Side-chain replacements in a nanobody against a TIGR03643 family protein

Target, a TIGR03643 family protein from Pseudomonadota: MAKPVPRLSADEIERIIATAWDDQPPFDRVLRLHGLNPGQVVQLLKRELTPNAYKVWTARTRGKPGR

Starting nanobody (VHH): EVQLVESGGGLVQTGDSLRLSCAASGSVSSDNTMAWFRQAPGKQRELVARVLKMGIELYADFAKVRFTISRDTAKQTVYLQMSSLRPEDTAVYYCAVKISGQYYWGQGTQVTVSS

In silico complex, binder last:
Amino acid sequence: MAKPVPRLSADEIERIIATAWDDQPPFDRVLRLHGLNPGQVVQLLKRELTPNAYKVWTARTRGKPGR
Amino acid sequence: EVQLVESGGGLVQTGDSLRLSCAASGSVSSDNTMAWFRQAPGKQRELVARVLKMGIELYADFAKVRFTISRDTAKQTVYLQMSSLRPEDTAVYYCAVKISGQYYWGQGTQVTVSS
């Protein structure tokens, strides 16, 4: 079932980003605490973050290159 | 006991740039979100930009191209660099800090952009 990202307040967006930034394992706490699946998190962060911040988050979430 | 000291507002011409500053003191740490809001006459106060802990910057859609928020964590000071200003940017700009889920506000600084 496809679920669009709900309309979120600025405070909710801030909390979701803070959770997703250090989520271990990736996408675990965002689902449990905020009810968002990985696709919704990616959509939200791509929309809300600057391009540079999104790049940093992607790198953190997928681990380090060179293995 | 939070104090926010704003500066940099004023009267400018269309197309000008302006840099607002806000120094925070009291019970503020680098972990607190700092933000700029604005309120034009007859309109609701609206978010312009935020800087979260770790330096994450978030912008309202209208601000993404022309405005830049930055933070000097050593001084607990936040800046709003505004460029290509337009008359519709005329508003009182408020500095804010979020502590325990609540915003604390400065008194605001007037920005007026003449055509």

The site lay on a helical stretch of the target bearing acidic D11 and E14 and nonpolar A10, I17 and W21, together with the helix end and loop from R47 to T50. The nanobody approached it mainly through CDR2, helped by CDR1, CDR3 and the framework. Numbering runs sequentially along each chain and follows no antibody scheme. All structures and binding outcomes here were computed, not measured.

The first candidate was L58M in CDR2, where the leucine rested against the target's I17 and E48. According to the structural model, it decreased binding relative to the starting design. No reliable pose emerged, so the contacts offered no explanation, and leucine stayed.

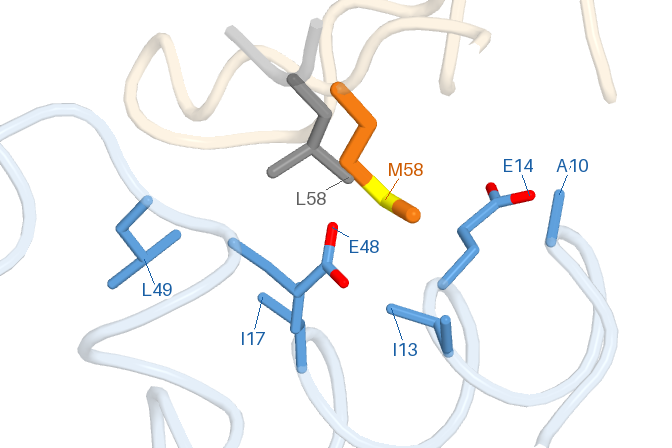
L58M near target I17, E48 and L49, with the old side chain gray, the new one orange and target residues blue, as in all close-ups. These views use one predicted model apiece and draw its polar contacts as dashes; the discussion ignores those that don't recur across predictions.

M54K changed a CDR2 methionine that only grazed the target's W21. This variant was predicted to associate more readily and became the best design so far. The lysine lay against W21 and formed a salt bridge with the target's D22. It probably suited the spot because its hydrocarbon stem could cover the ring while its charged tip reached the acid.

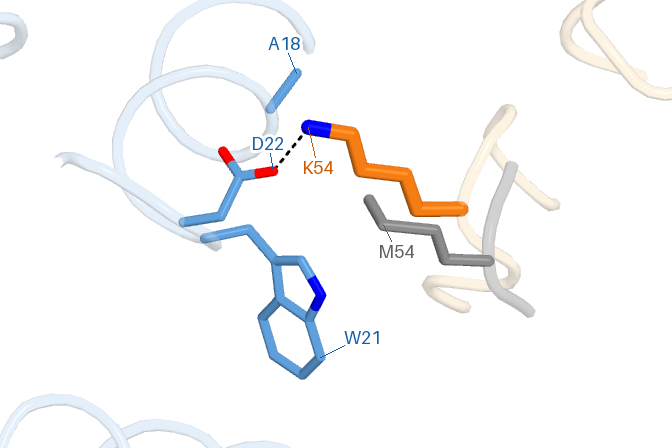
M54K beside target A18, W21 and D22.

I56T/K98R altered a CDR2 isoleucine touching the target's I17 and W21, and a CDR3 lysine salt-bridged to the target's D11 and E14. In the predictions, the pair performed far worse than the best design so far and was dropped. The model could not place it confidently. Threonine offers less nonpolar surface and arginine has a bulkier charged end, but neither could be blamed individually.

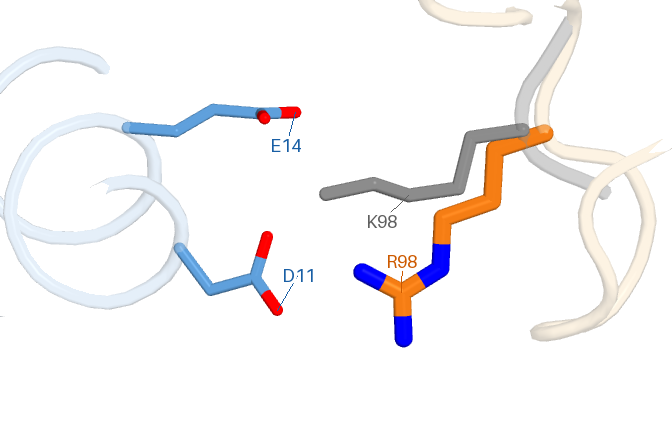
K98R laid onto the earlier design's pose, with target D11 and E14.

T33V/L58A replaced a CDR1 threonine that touched and hydrogen-bonded to the target's E14, along with the leucine against the target's I17 and E48. The modelled effect was a large reduction in binding, and neither replacement was kept. The pose was uncertain. Valine lacks the hydroxyl and alanine lacks most of leucine's bulk, so either loss could have mattered.

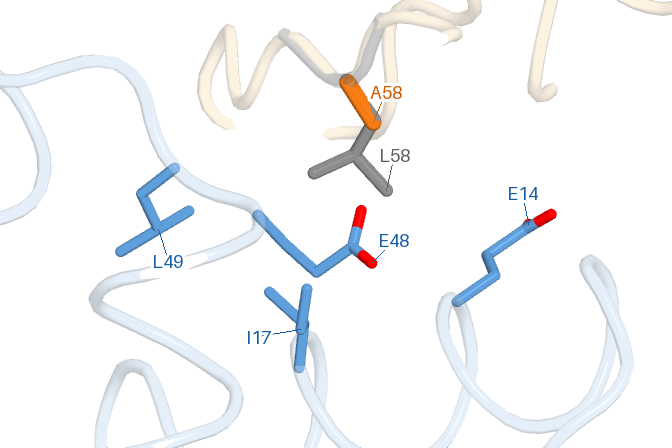
L58A laid onto the earlier design's pose, with target E14, I17, E48 and L49.

Y59S changed a CDR2 tyrosine that leaned on the target's T50. Built into the best design so far, it tightened predicted binding and was carried forward with M54K. S59 made a backbone-to-backbone hydrogen bond with the target's E48, while binder E57 gained contact with T50, including hydrogen bonds to its backbone and side chain. Binder K54 lost touch with target W21, and binder I56 with target I17. Removing the ring probably let the two backbones draw together.

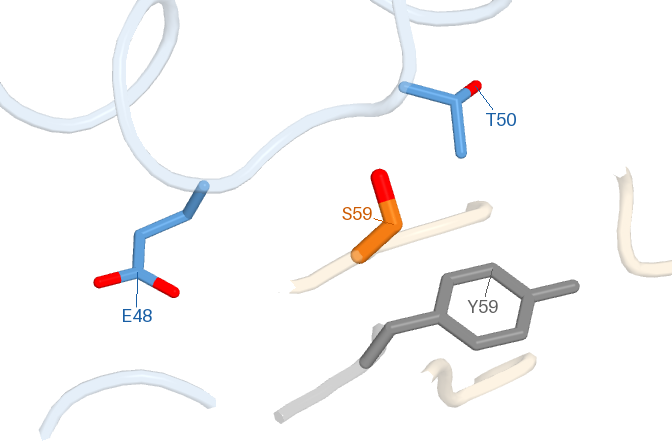
Y59S with target E48 and T50.

L58F replaced the leucine, which by then touched the target's L49 as well as I17 and E48. In silico, it lowered affinity sharply, so leucine remained. No dependable pose was found. A rigid aromatic ring may have been too large for the space between the target's helix and loop.

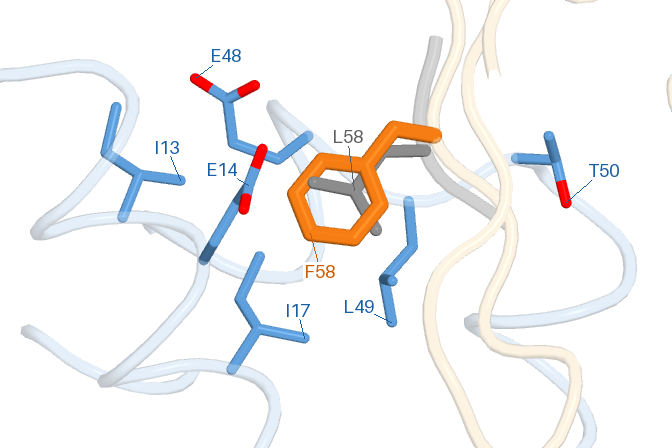
L58F among target I13, I17, E48 and L49.

S59N changed the serine whose backbone bonded to the target's E48. The model indicated a large decrease in binding, and serine was retained. Asparagine kept that bond, touched E48 and added hydrogen bonds to the backbone of target R47 and L49. However, binder K64 lost its bond to R47, and binder D61 came close to the like-charged E48. Those costs may have outweighed the new bonds, which also included no charge pair, and a new contact between binder L52 and target I17.

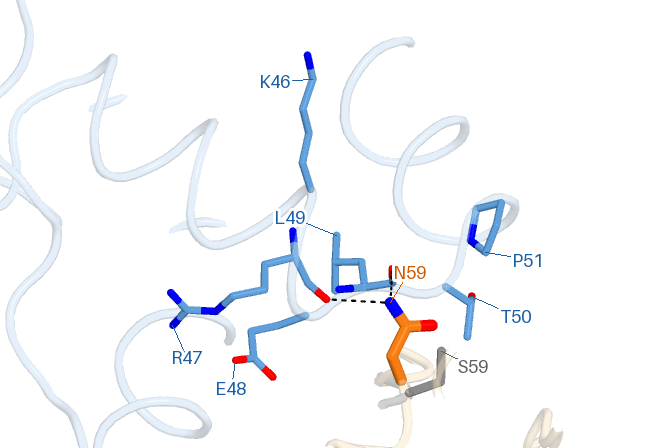
S59N beside target R47, E48, L49 and T50.

L52R replaced a CDR2 leucine lying against the target's E14. The variant was expected to associate far less readily than the best design so far and was set aside. It gave no trustworthy pose. Although an acid was nearby, a long charged side chain may have fitted poorly beside the target's nonpolar I17 and A18.

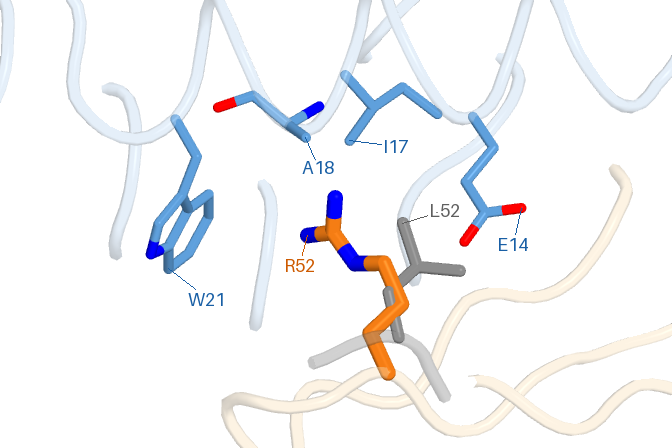
L52R with target E14, I17, A18 and W21.

L58V shortened the leucine touching the target's I17, E48 and L49. Its computed performance was on par with the best design so far, which stayed unchanged. Valine reached only E48, but binder L52 and I56 both gained contact with I17. These neighbors seemingly made up for the smaller side chain.

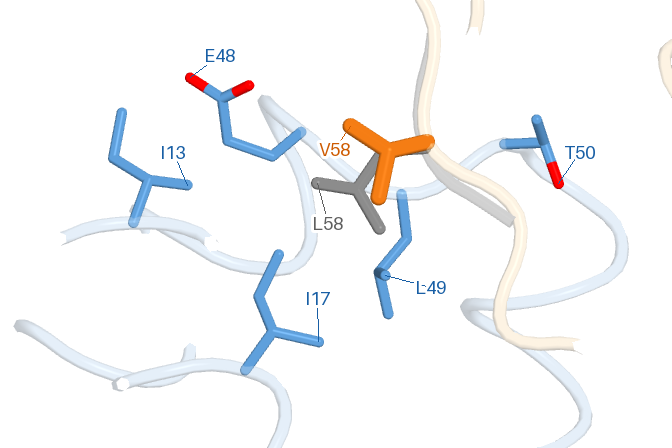
L58V near target I17, E48 and L49.

L52F/K54R changed the leucine against the target's E14 and the lysine paired with the target's D22. Together they greatly reduced predicted binding and were not adopted. Phenylalanine touched both E14 and I17, and arginine kept the salt bridge but came near the target's positively charged R60. Repulsion or crowding by the ring could have been responsible, and the pair did not distinguish them.

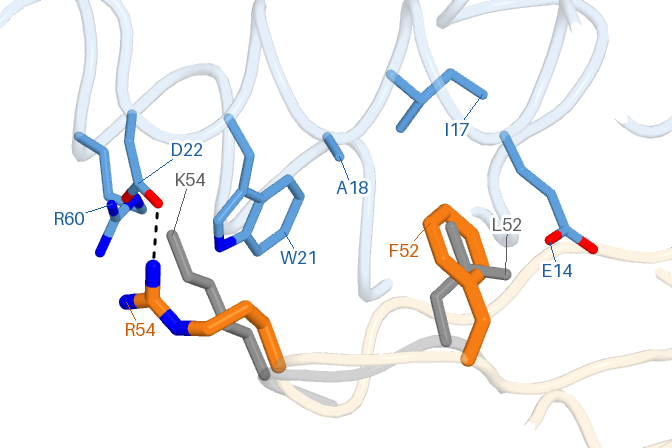
L52F/K54R with target E14, I17, W21, D22 and R60.

L52I/L58M replaced the leucine on the target's E14 and the leucine on its I17, E48 and L49. The combination tightened modelled binding and became the best design so far, joining M54K and Y59S. I52 touched both E14 and I17, while M58 retained I17 and E48 but not L49. Binder K53 now met the target's A18, and binder K54 hydrogen-bonded to the A18 backbone and returned to W21. CDR2 appeared to sit more snugly along the helix, although this candidate alone could not show which replacement was responsible.

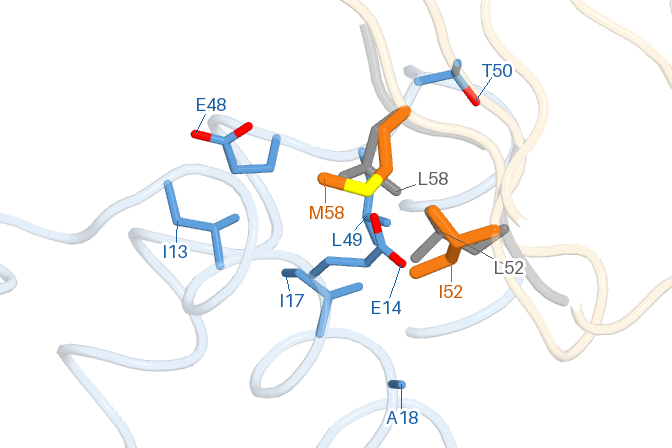
L52I/L58M with target E14, I17, A18, E48 and L49.

R50D reversed the charge of a CDR2 arginine salt-bridged to the target's E14. In silico, affinity fell steeply, and arginine was kept. Aspartate made no consistent contact with the target, and the nanobody shifted to another pose. Losing the salt bridge and presenting an acid to an acidic patch probably both contributed.

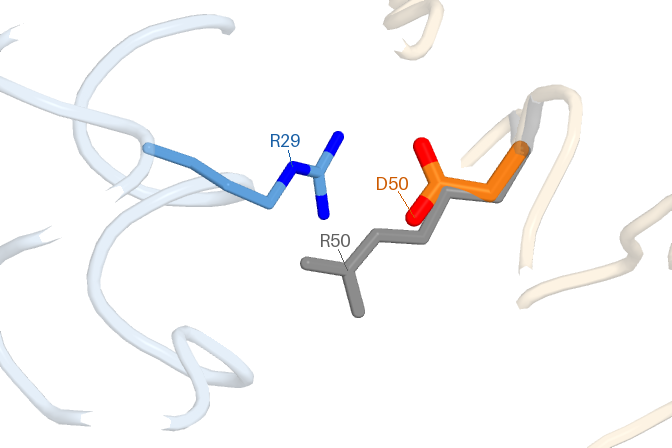
R50D, with the old binder laid onto the new pose and target R29 drawn.

M58L restored leucine in place of the methionine touching the target's I17 and E48. According to the model, binding was essentially unaffected, so methionine stayed. Leucine kept those contacts and regained target L49. Since this variant retained I52, the earlier gain from L52I/L58M most likely came from the isoleucine. Why methionine had fared worse in the starting design remained unexplained.

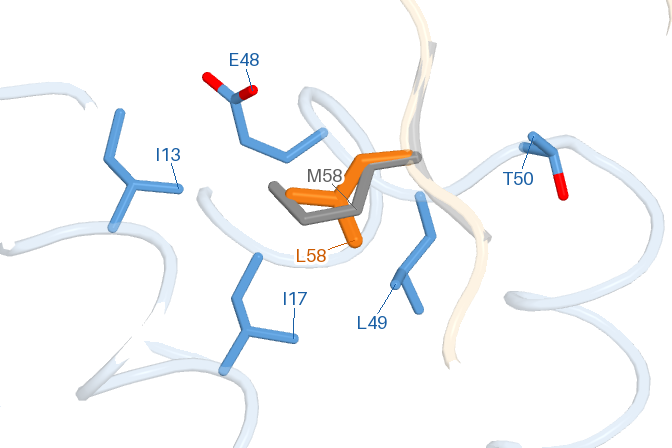
M58L near target I17, E48 and L49.

E57Q removed the charge from a CDR2 glutamate that lay against the target's T50 and bonded to it backbone to backbone. The variant was predicted to associate about as readily as the best design so far and was not carried forward. Glutamine preserved both interactions, suggesting that the charge mattered little.

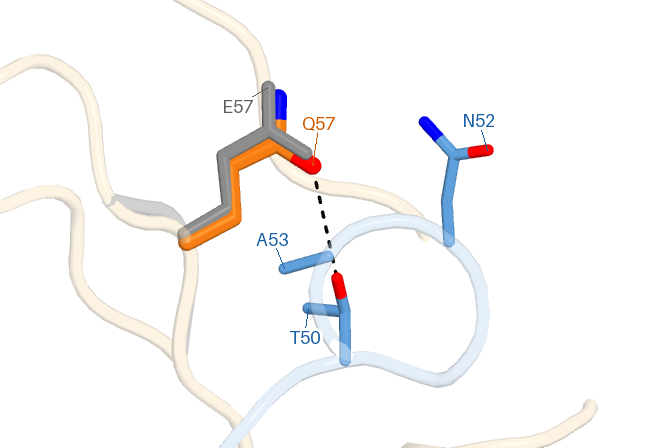
E57Q with target T50, N52 and A53.

I56R replaced the isoleucine resting on the target's I17 and W21. Its predicted performance was far worse than that of the best design so far, and isoleucine stayed. The model did not settle on a pose. A charged group was probably a poor match for this hydrophobic patch, particularly with the target's R60 nearby.

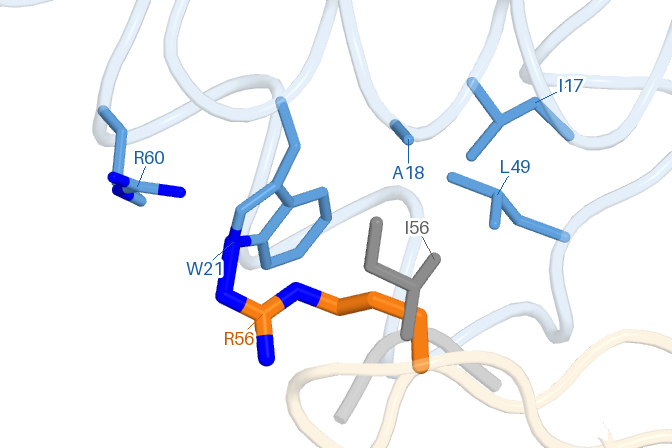
I56R among target I17, W21, L49 and R60.

E57F put an aromatic ring in place of the glutamate alongside the target's T50. It reduced computed binding and was discarded. The T50 interactions survived, and binder I52 gained contact with target A18. However, binder R50 lost its salt bridge to target E14, and binder K54 lost its hold on target A18 and W21. The ring may have nudged CDR2 out of place, with the cost appearing elsewhere in the interface.

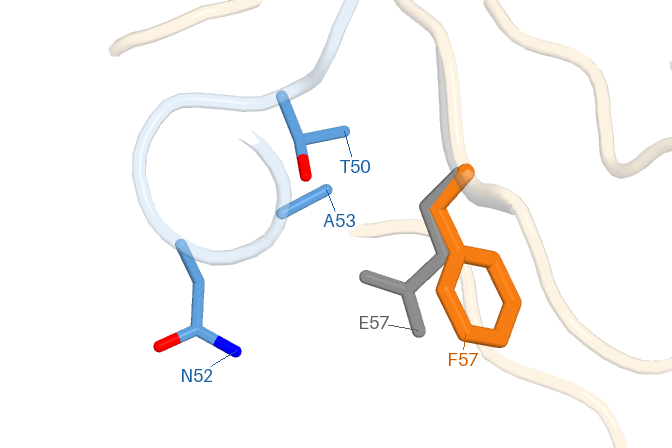
E57F with target T50, N52 and A53.

M58E introduced an acid where methionine touched the target's I17 and E48. It greatly loosened predicted binding, so methionine was retained. No credible pose resulted. A carboxylate here would probably have been partly buried against I17 and repelled by E48.

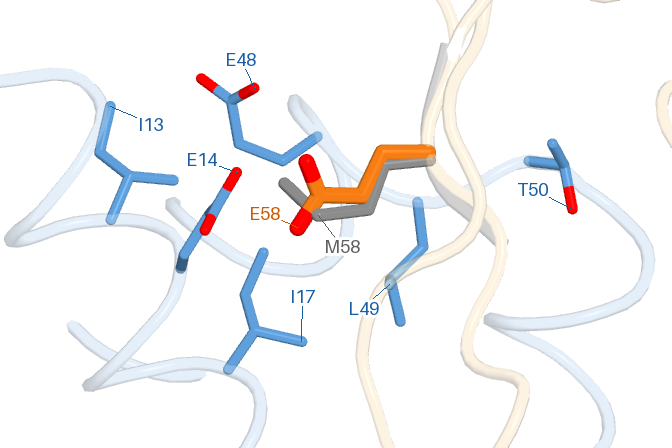
M58E among target E14, I17, E48 and L49.

R50G removed the side chain that formed a salt bridge with the target's E14. In silico, it lowered affinity by a large margin and was not kept. Glycine had no stable target contact. Binder F37 came to touch target A10, but binder K54 lost its bond to target A18 and its close packing with W21 and D22. Since glycine adds no repelling charge, the result suggested that arginine itself helped anchor the nanobody.

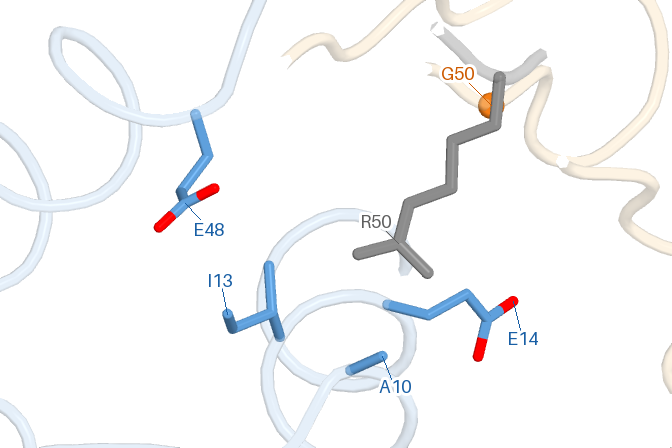
R50G with target A10, I13, E14 and E48.

The best design overall carried L52I/M54K/L58M/Y59S. It was predicted to bind far better than the starting nanobody, with a confidently modelled interface.

Final sequence: EVQLVESGGGLVQTGDSLRLSCAASGSVSSDNTMAWFRQAPGKQRELVARVIKKGIEMSADFAKVRFTISRDTAKQTVYLQMSSLRPEDTAVYYCAVKISGQYYWGQGTQVTVSS

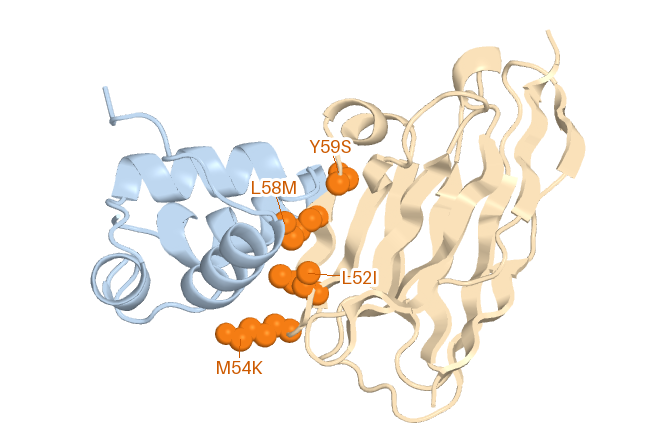
The whole final complex, with the target pale blue, the nanobody pale orange and the side chains that differ from the start as orange spheres.

The predictions favored a binder that met the target's acids with positive charges and covered the nonpolar surface between them. Around target E14, that meant arginine at binder position 50, supported by the hydrogen bond from binder T33 and by binder K98, which also paired with target D11. T33 and K98 were changed only in double replacements, so their individual importance remained uncertain. At the other end of the helix, lysine at binder position 54 suited target W21 and D22.

Across target I17, the predictions favored medium-sized aliphatic side chains: isoleucine at binder positions 52 and 56, and leucine or methionine at 58, where valine was also tolerated in the one background tried. Along target R47 to T50, they favored backbone hydrogen bonding, with a small serine at binder position 59, glutamate or glutamine at 57, and framework K64 reaching the target's backbone.

The predictions disfavored losing R50, placing charges at binder positions 52, 56 or 58, phenylalanine at 57 or 58, and asparagine at 59. Added contacts at a replaced residue did not by themselves mean better predicted binding, so each replacement had to be judged together with what its neighbors gained or lost.